User: The target is a nuclear transport factor 2 family protein.

Target sequence: MTAQATDRDAILRVAQDYVEGMLFADESRLRSAFHPQCRIIGHFRGELEWLSLDDFVGALLDAGPALAEGGTPVWDVQALDITGDAASLKVVDDYAEMRFTDYLSLLKIGGRWSIINKLYYLHD

Starting nanobody sequence: QVQLQESGGGLVQPGGSLRLSCAASGFTFSDYAMYWVRQAPEKGLEWVSTILAKKGSIYYKDSVKGRFTVSRDNAKNTLYLQMNSLKPEDAAQYYCATHYGMSRDFFYRGQGTQVTVSS

The predicted pose of the binder on its target:
């Protein structure tokens, strides 16, 4: 329970900052969730994306919020595997009426968990 | 191929109204969330309003709530922004935009239309 339960809670808070940061166009939450050198990778409606964090955050800020203040984010954890300072997290989340499956790789650096890679699949 | 063309800008006095239009082509308009963004001189791009594709949920920047109304006509591939009670701080180049991807290279916008509010 103890050490891995603490890591699990921390990772889930990072995922929450990612999802809510994206939905509310919150730059500080987004940058707190992701490592600066991370990549965001997937196909968006047939087009390969291989984005830096700055590109991803910039696009989200330009678009503004996709959920009303006080609205309820729709996301769900499908799987979380933690081994030492490394983790793999699978979430399904909704953004702007699009449903994504995210495969998030996380690393604990200096006592802090960060997303070092987002591999996504856009449903539908 | 994605094409967005804004129109309806102009000069108005404070308290006046304008209606902007955005004609869209080159993509399935009804599948895409649409945005209004604006840029004043020497300022960065500022989000104004969002209208989602399916449910049509609408979000506004706080400073325009109650004054601006976004709408879309999917049959005409057209996005609208009704701007009432215009203030000097609303003066800007207004753009319609859409996410064609999750990078700035794929956050596509038109050429814009100028809104000037003079007292």
């Amino acid at each position: 329970m103890t050490a891995q339960a603490t890591d699990r809670d921390a990772i889930l808070r990072v995922a929450q900052d990612y999802v809510e940061g994206m939905l509310f166009a919150d730059e500080s939450r987004l940058r707190s969730a992701f490592h600066p050198q991370c990549r965001i990778i997937g196909h968006f409606r047939g087009e390969l994306e291989w984005l830096s964090l700055d590109d991803f955050v910039g696009a989200l800020l330009d678009a503004g919020p996709a959920l009303a203040e006080g609205g309820t984010p729709v996301w769900d954890v499908q799987a979380l595997d933690i081994t030492g300072d490394a983790a793999s997290l699978k979430v399904v989340d909704d953004y702007a009426e699009m449903r994504f499956t995210d495969y998030l790789s996380l690393l604990k650096i200096g006592g802090r968990w960060s997303i070092i890679n987002k591999l996504y699949y856009l449903h539908d | 191929q994605v094409q967005l063309q804004e129109s309806g800008g102009g000069l108005v006095q404070p308290g006046g109204s304008l209606r902007l239009s955005c004609a869209a082509s080159g993509f399935t308009f009804s599948d895409y969330a649409m945005y209004w963004v604006r840029q004043a001189p020497e300022k960065g791009l500022e989000w104004v309003s969002t209208i989602l594709a399916k449910k049509g949920s609408i979000y506004y920047k706080d400073s325009v709530k109650g004054r601006f109304t976004v709408s879309r006509d999917n049959a005409k591939n057209t996005l609208y922004l009704q701007m009432n009670s215009l203030k000097p701080e609303d003066a800007a180049q207004y753009y319609c935009a859409t996410h064609y991807g999750m990078s700035r290279d794929f956050f596509y916008r038109g050429q814009g239309t100028q809104v000037t509010v003079s007292s």

Reply: All structures and binding outcomes here are computed predictions, not measurements.

User: The first trial is R104G, numbering sequentially along each chain. Arg104, in the binder's CDR3, lies against target Gly58 and forms a salt bridge with target Asp62. Does the edit hurt binding?

Reply: Yes, predicted binding suffers badly, and the variant cannot be placed reliably. Glycine gives up the salt bridge and may also make the loop too flexible.

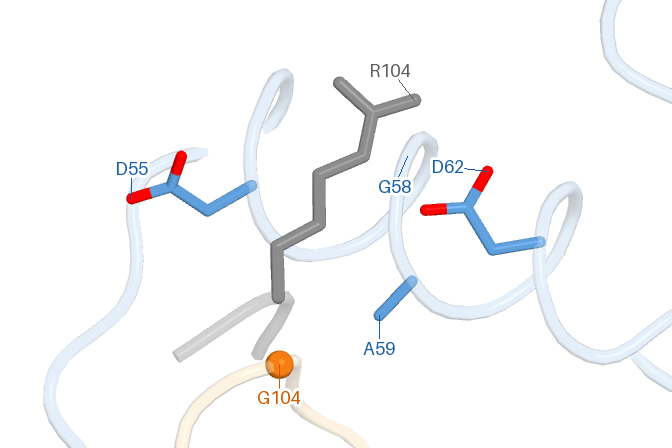
R104G with target Gly58 and Asp62, showing the old side chain in gray, the new residue in orange and target residues in blue. In every panel, a dashed line is a polar contact in that particular model; a bond that most other predictions lack is treated as absent in the text.

User: In CDR2, Lys54 rests on target Glu97 and hydrogen-bonds to it through its own backbone. Is K54F a gain-of-affinity edit?

Reply: No, it reduces predicted affinity, leaving the pose uncertain. Lysine probably suits this acidic neighbour better than an uncharged ring does.

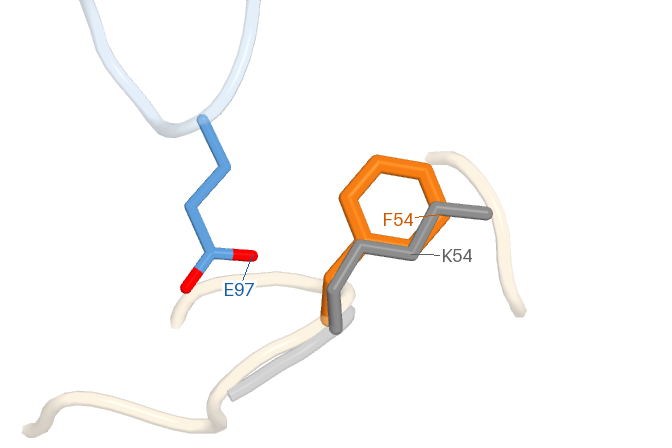
K54F beside target Glu97.

User: R104E replaces the arginine paired with target Asp62. Does it disrupt association?

Reply: Yes, modelled association is disrupted. No dependable structure emerges, but glutamate cannot replace the positive charge that the aspartate presumably favors.

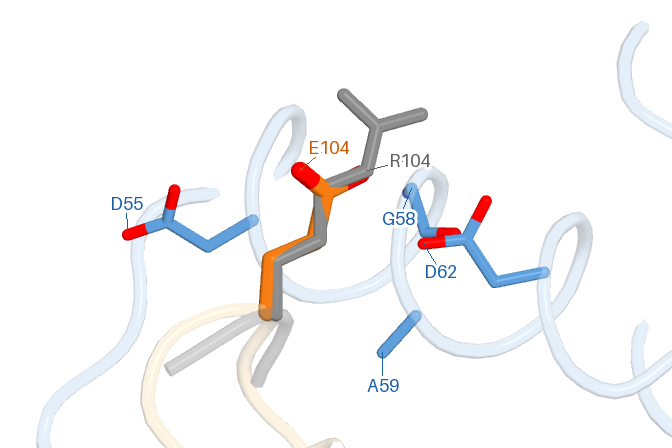
R104E with target Asp55 and Asp62.

User: With R104Y, at that same contact with target Gly58 and Asp62, is binding tightened or loosened?

Reply: Loosened, by the look of the prediction. Tyrosine's contacts are unresolved, but any packing it offers apparently fails to make up for the salt bridge.

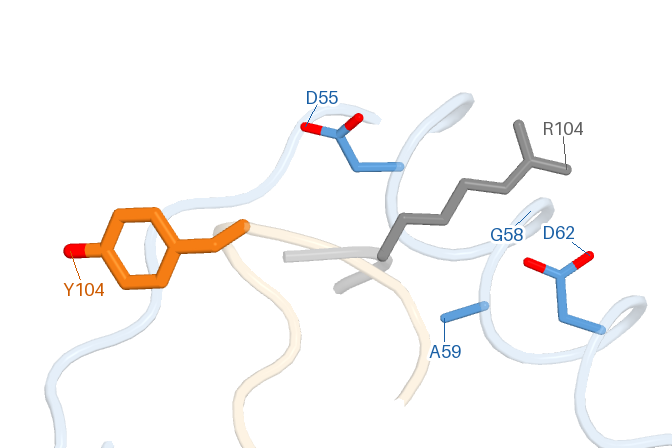
R104Y laid onto the baseline pose, near target Gly58 and Asp62.

User: Met102 in CDR3 nestles among target Phe44, Glu49, Phe56 and Tyr95, with its backbone bonded to that glutamate. Does M102R hurt binding?

Reply: Yes, it is predicted to hurt, and no clear binding mode remains. This largely aromatic pocket likely prefers flexible, nonpolar methionine to a charge that is costly to bury.

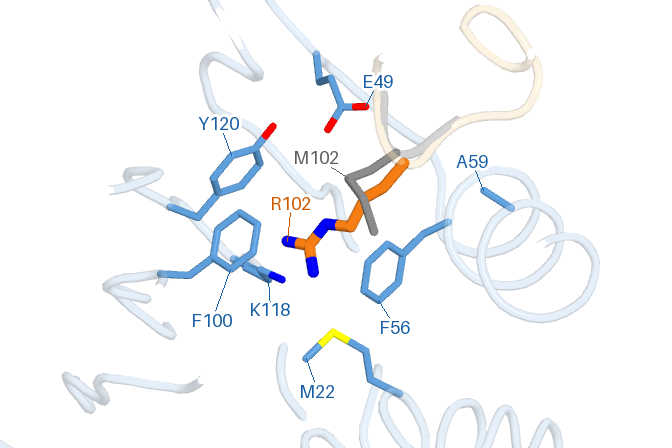
M102R with target Glu49, Phe56, Phe100 and Tyr120.

User: Asp31 in CDR1 only grazes target Arg45. Does D31E raise affinity?

Reply: No, predicted affinity is about the same, so the edit is not kept. Glutamate makes the same marginal contact, suggesting that the acid's length matters little here.

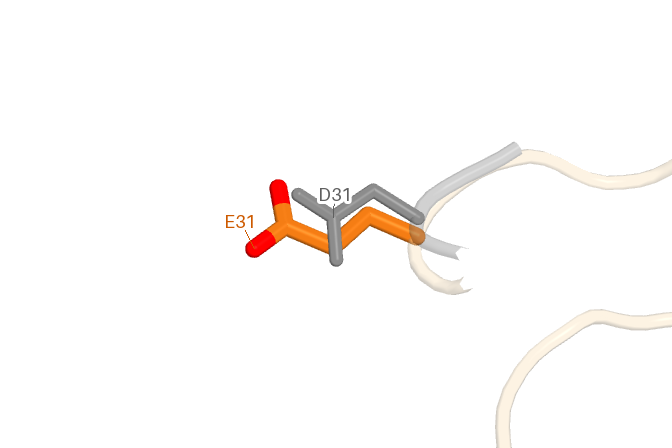
D31E, with no target residue close enough to be drawn.

User: Gly101 in CDR3 brushes target Phe44 and Glu49. Does G101K disrupt association?

Reply: No, computed association is essentially unaffected. Lysine lies along target Phe44, Glu47 and Glu49, forming a salt bridge with Glu47 and a hydrogen bond to the target's Leu48 backbone. However, binder Met102 loses its packing against target Glu49 and Phe56, so gains and losses may cancel. The baseline keeps glycine.

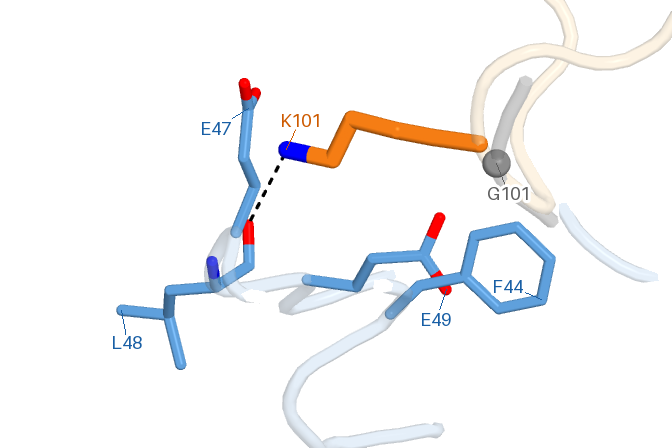
G101K with target Phe44, Glu47, Leu48 and Glu49.

User: Thr50 in CDR2 lightly contacts target Ala63 and Pro65. With T50R, is binding tightened or loosened?

Reply: Loosened, in the prediction, with no trustworthy pose. A light contact need not mean spare room, and arginine may be too large for this spot.

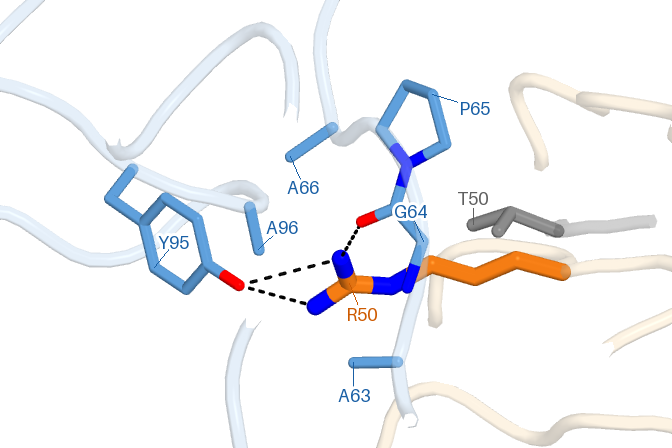
T50R near target Ala63, Pro65 and Tyr95.

User: Ser103 in CDR3 sits against target Leu51. Does S103P hurt binding?

Reply: Yes, predicted binding falls sharply. The new geometry is uncertain, but proline restricts the backbone and removes its amide hydrogen, which could misplace the binder's neighbouring Met102 and Arg104.

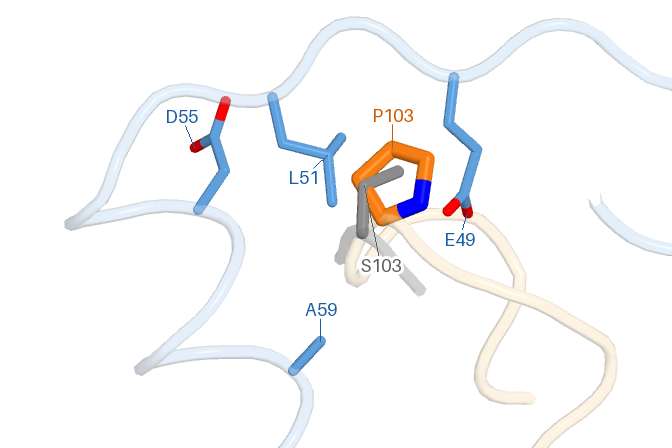
S103P with target Glu49, Leu51 and Asp55.

User: Leu52 in CDR2 presses against target Ala96 and Glu97. Is L52N a gain-of-affinity edit?

Reply: No, it greatly reduces predicted affinity, and the binder finds no convincing placement. Asparagine is similar in size but polar, so nonpolar packing is probably what matters.

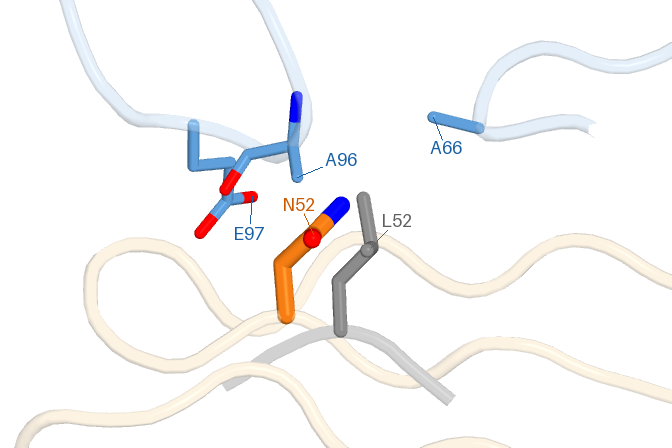
L52N with target Ala66, Ala96 and Glu97.

User: R104S puts a small polar residue where arginine meets target Gly58 and Asp62. Does it disrupt association?

Reply: Yes, association is predicted to weaken, again without a reliable pose. Glycine, glutamate, tyrosine and serine all fall short, which points to a need for arginine's reach and positive charge.

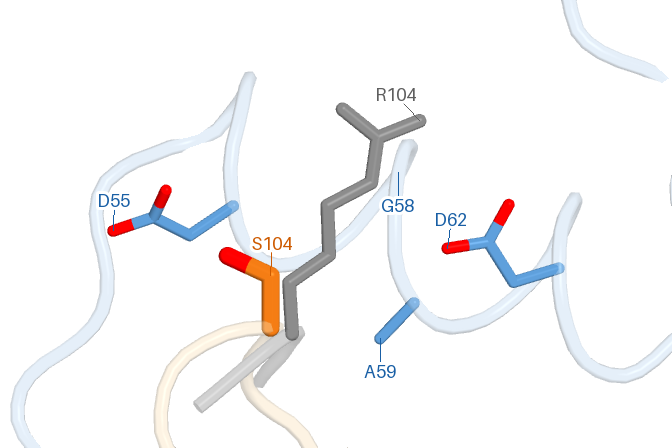
R104S near target Gly58 and Asp62.

User: Phe107 in CDR3 covers target Asp62 and Ala63. With F107D, is binding tightened or loosened?

Reply: Much loosened, according to the prediction. New contacts cannot be assigned, but the edit removes a broad packing surface and likely brings a negative charge close to the target's aspartate.

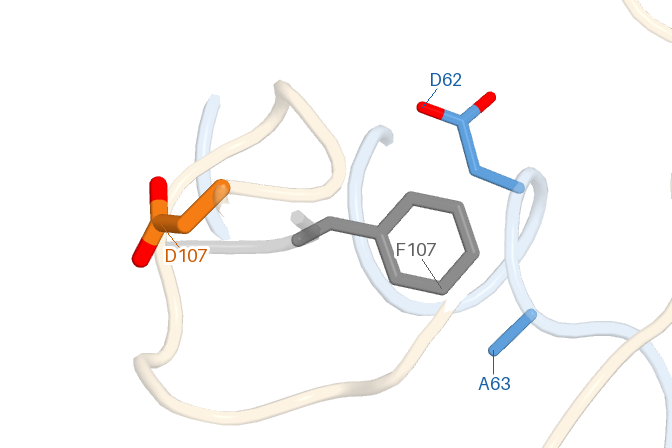
F107D laid onto the baseline pose, beside target Asp62 and Ala63.

User: L52R returns to the leucine against target Ala96 and Glu97. Does it hurt binding?

Reply: Yes, modelled binding is far worse, and the arrangement is unresolved. Even with a glutamate nearby, positive charge seems no substitute for compact nonpolar packing, in keeping with L52N.

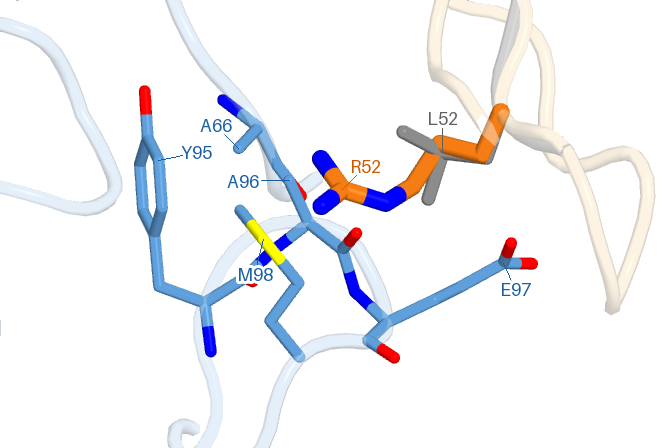
L52R laid onto the baseline pose, near target Tyr95, Ala96 and Glu97.

User: G101V adds a side chain where glycine skims target Phe44 and Glu49. Does it raise affinity?

Reply: No, predicted affinity drops, so the starting design is still the baseline. There is no secure pose to explain why. Since lysine is tolerated, the trouble may be valine's branching next to the backbone more than its size.

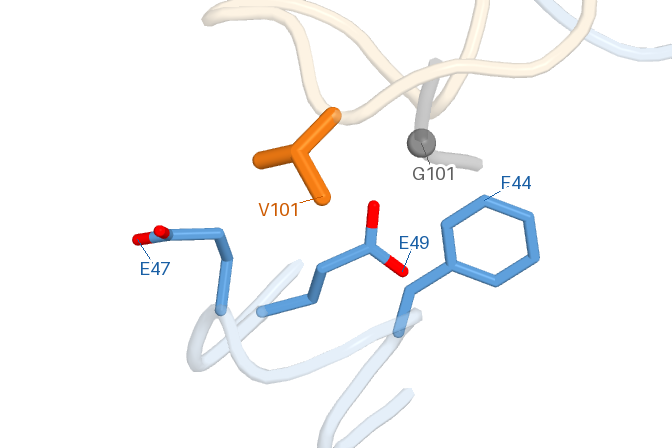
G101V with target Phe44, Glu47 and Glu49.

User: His99 in CDR3 leans on target Ala59 and Ala63. Does H99Q disrupt association?

Reply: No, predicted association is promoted, and H99Q joins the baseline. Glutamine makes only light contact with target Phe44, Ala59, Leu60, Ala63 and Tyr95, while binder Arg104 gains packing against target Asp62. Replacing a rigid ring with a flexible amide may let the loop settle better on the target helix.

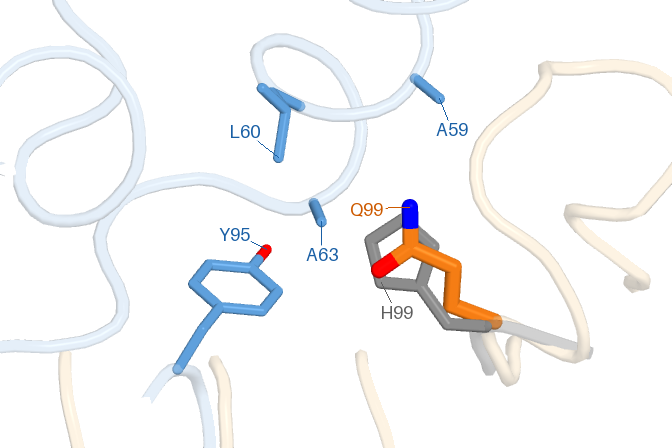
H99Q with target Ala59, Leu60, Ala63 and Tyr95.

User: Ala33 in CDR1 has no consistent contact with the target. With A33N added to this baseline, is binding tightened or loosened?

Reply: Tightened, by the look of the model, so the edit is carried forward. Asparagine hydrogen-bonds to the backbone of target Ala96. Around target Glu97, binder Lys55 gains packing and binder Ser57 a hydrogen bond, while binder Ala53 loses its backbone bond. The amide plausibly supplies an anchor that alanine cannot.

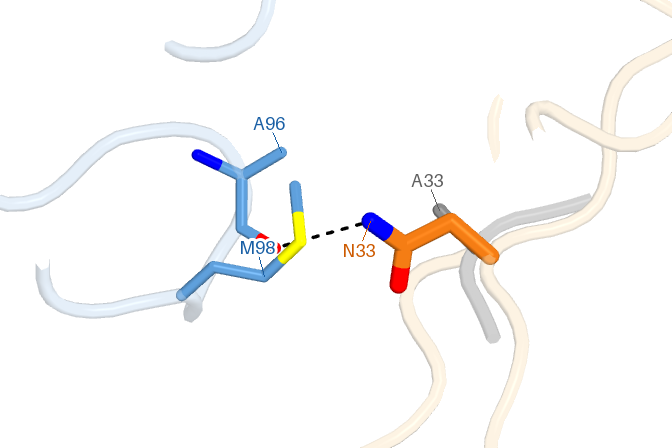
A33N with target Ala96 and Met98.

User: Phe106 in CDR3 only just reaches target Glu49. Does F106A, on top of H99Q and A33N, hurt binding?

Reply: No, it helps predicted binding and is kept. Alanine makes no lasting target contact. Binder Leu45 regains the packing on target Asp62 seen in the starting design, and binder Lys54 loses packing on target Glu97. These shifts do not clearly explain the gain.

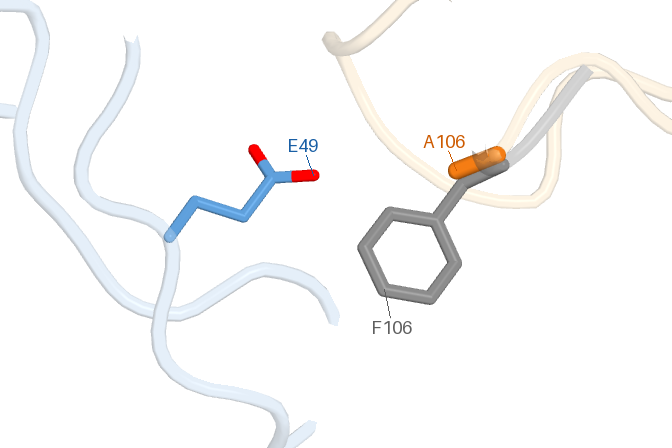
F106A near target Glu49.

User: Which design ranks best overall?

Reply: The variant combining A33N, H99Q and F106A. Its predicted binding is far better than the starting design's, and its interface is modelled with confidence.

Final sequence: QVQLQESGGGLVQPGGSLRLSCAASGFTFSDYNMYWVRQAPEKGLEWVSTILAKKGSIYYKDSVKGRFTVSRDNAKNTLYLQMNSLKPEDAAQYYCATQYGMSRDAFYRGQGTQVTVSS

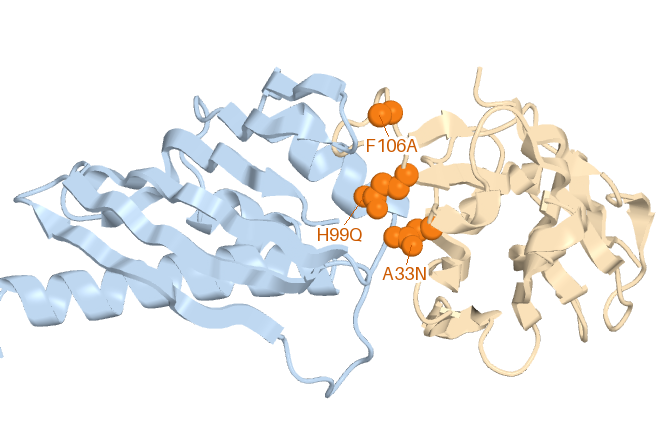
The final complex, with the target in pale blue, the binder in pale orange and side chains that differ from the start as orange spheres.

User: What does this target want from a binder?

Reply: The predictions favor nonpolar packing at three binder positions: Met102 in the target's aromatic pocket, Leu52 against target Ala96 and Glu97, and Phe107 over target Asp62 and Ala63. They also favor positive side chains at Arg104 and Lys54, which in the final model form salt bridges with target Asp62 and Asp124, respectively.

Neutral amides suit binder positions 33 and 99, where they end up hydrogen-bonding to the target's Ala96 backbone and Tyr95, and alanine is preferred to phenylalanine at 106. Binder Trp47 and Tyr59 add packing and hydrogen bonds along the target's Ala63 to Ala68 stretch, though no trial tests them.

The predictions argue against charged or polar replacements at the nonpolar anchors, and against giving up the binder's Arg104. They also disfavor arginine at binder position 50, phenylalanine at 54, valine at 101 and proline at 103. Extra contacts may bring no benefit if they loosen the packing of binder Met102.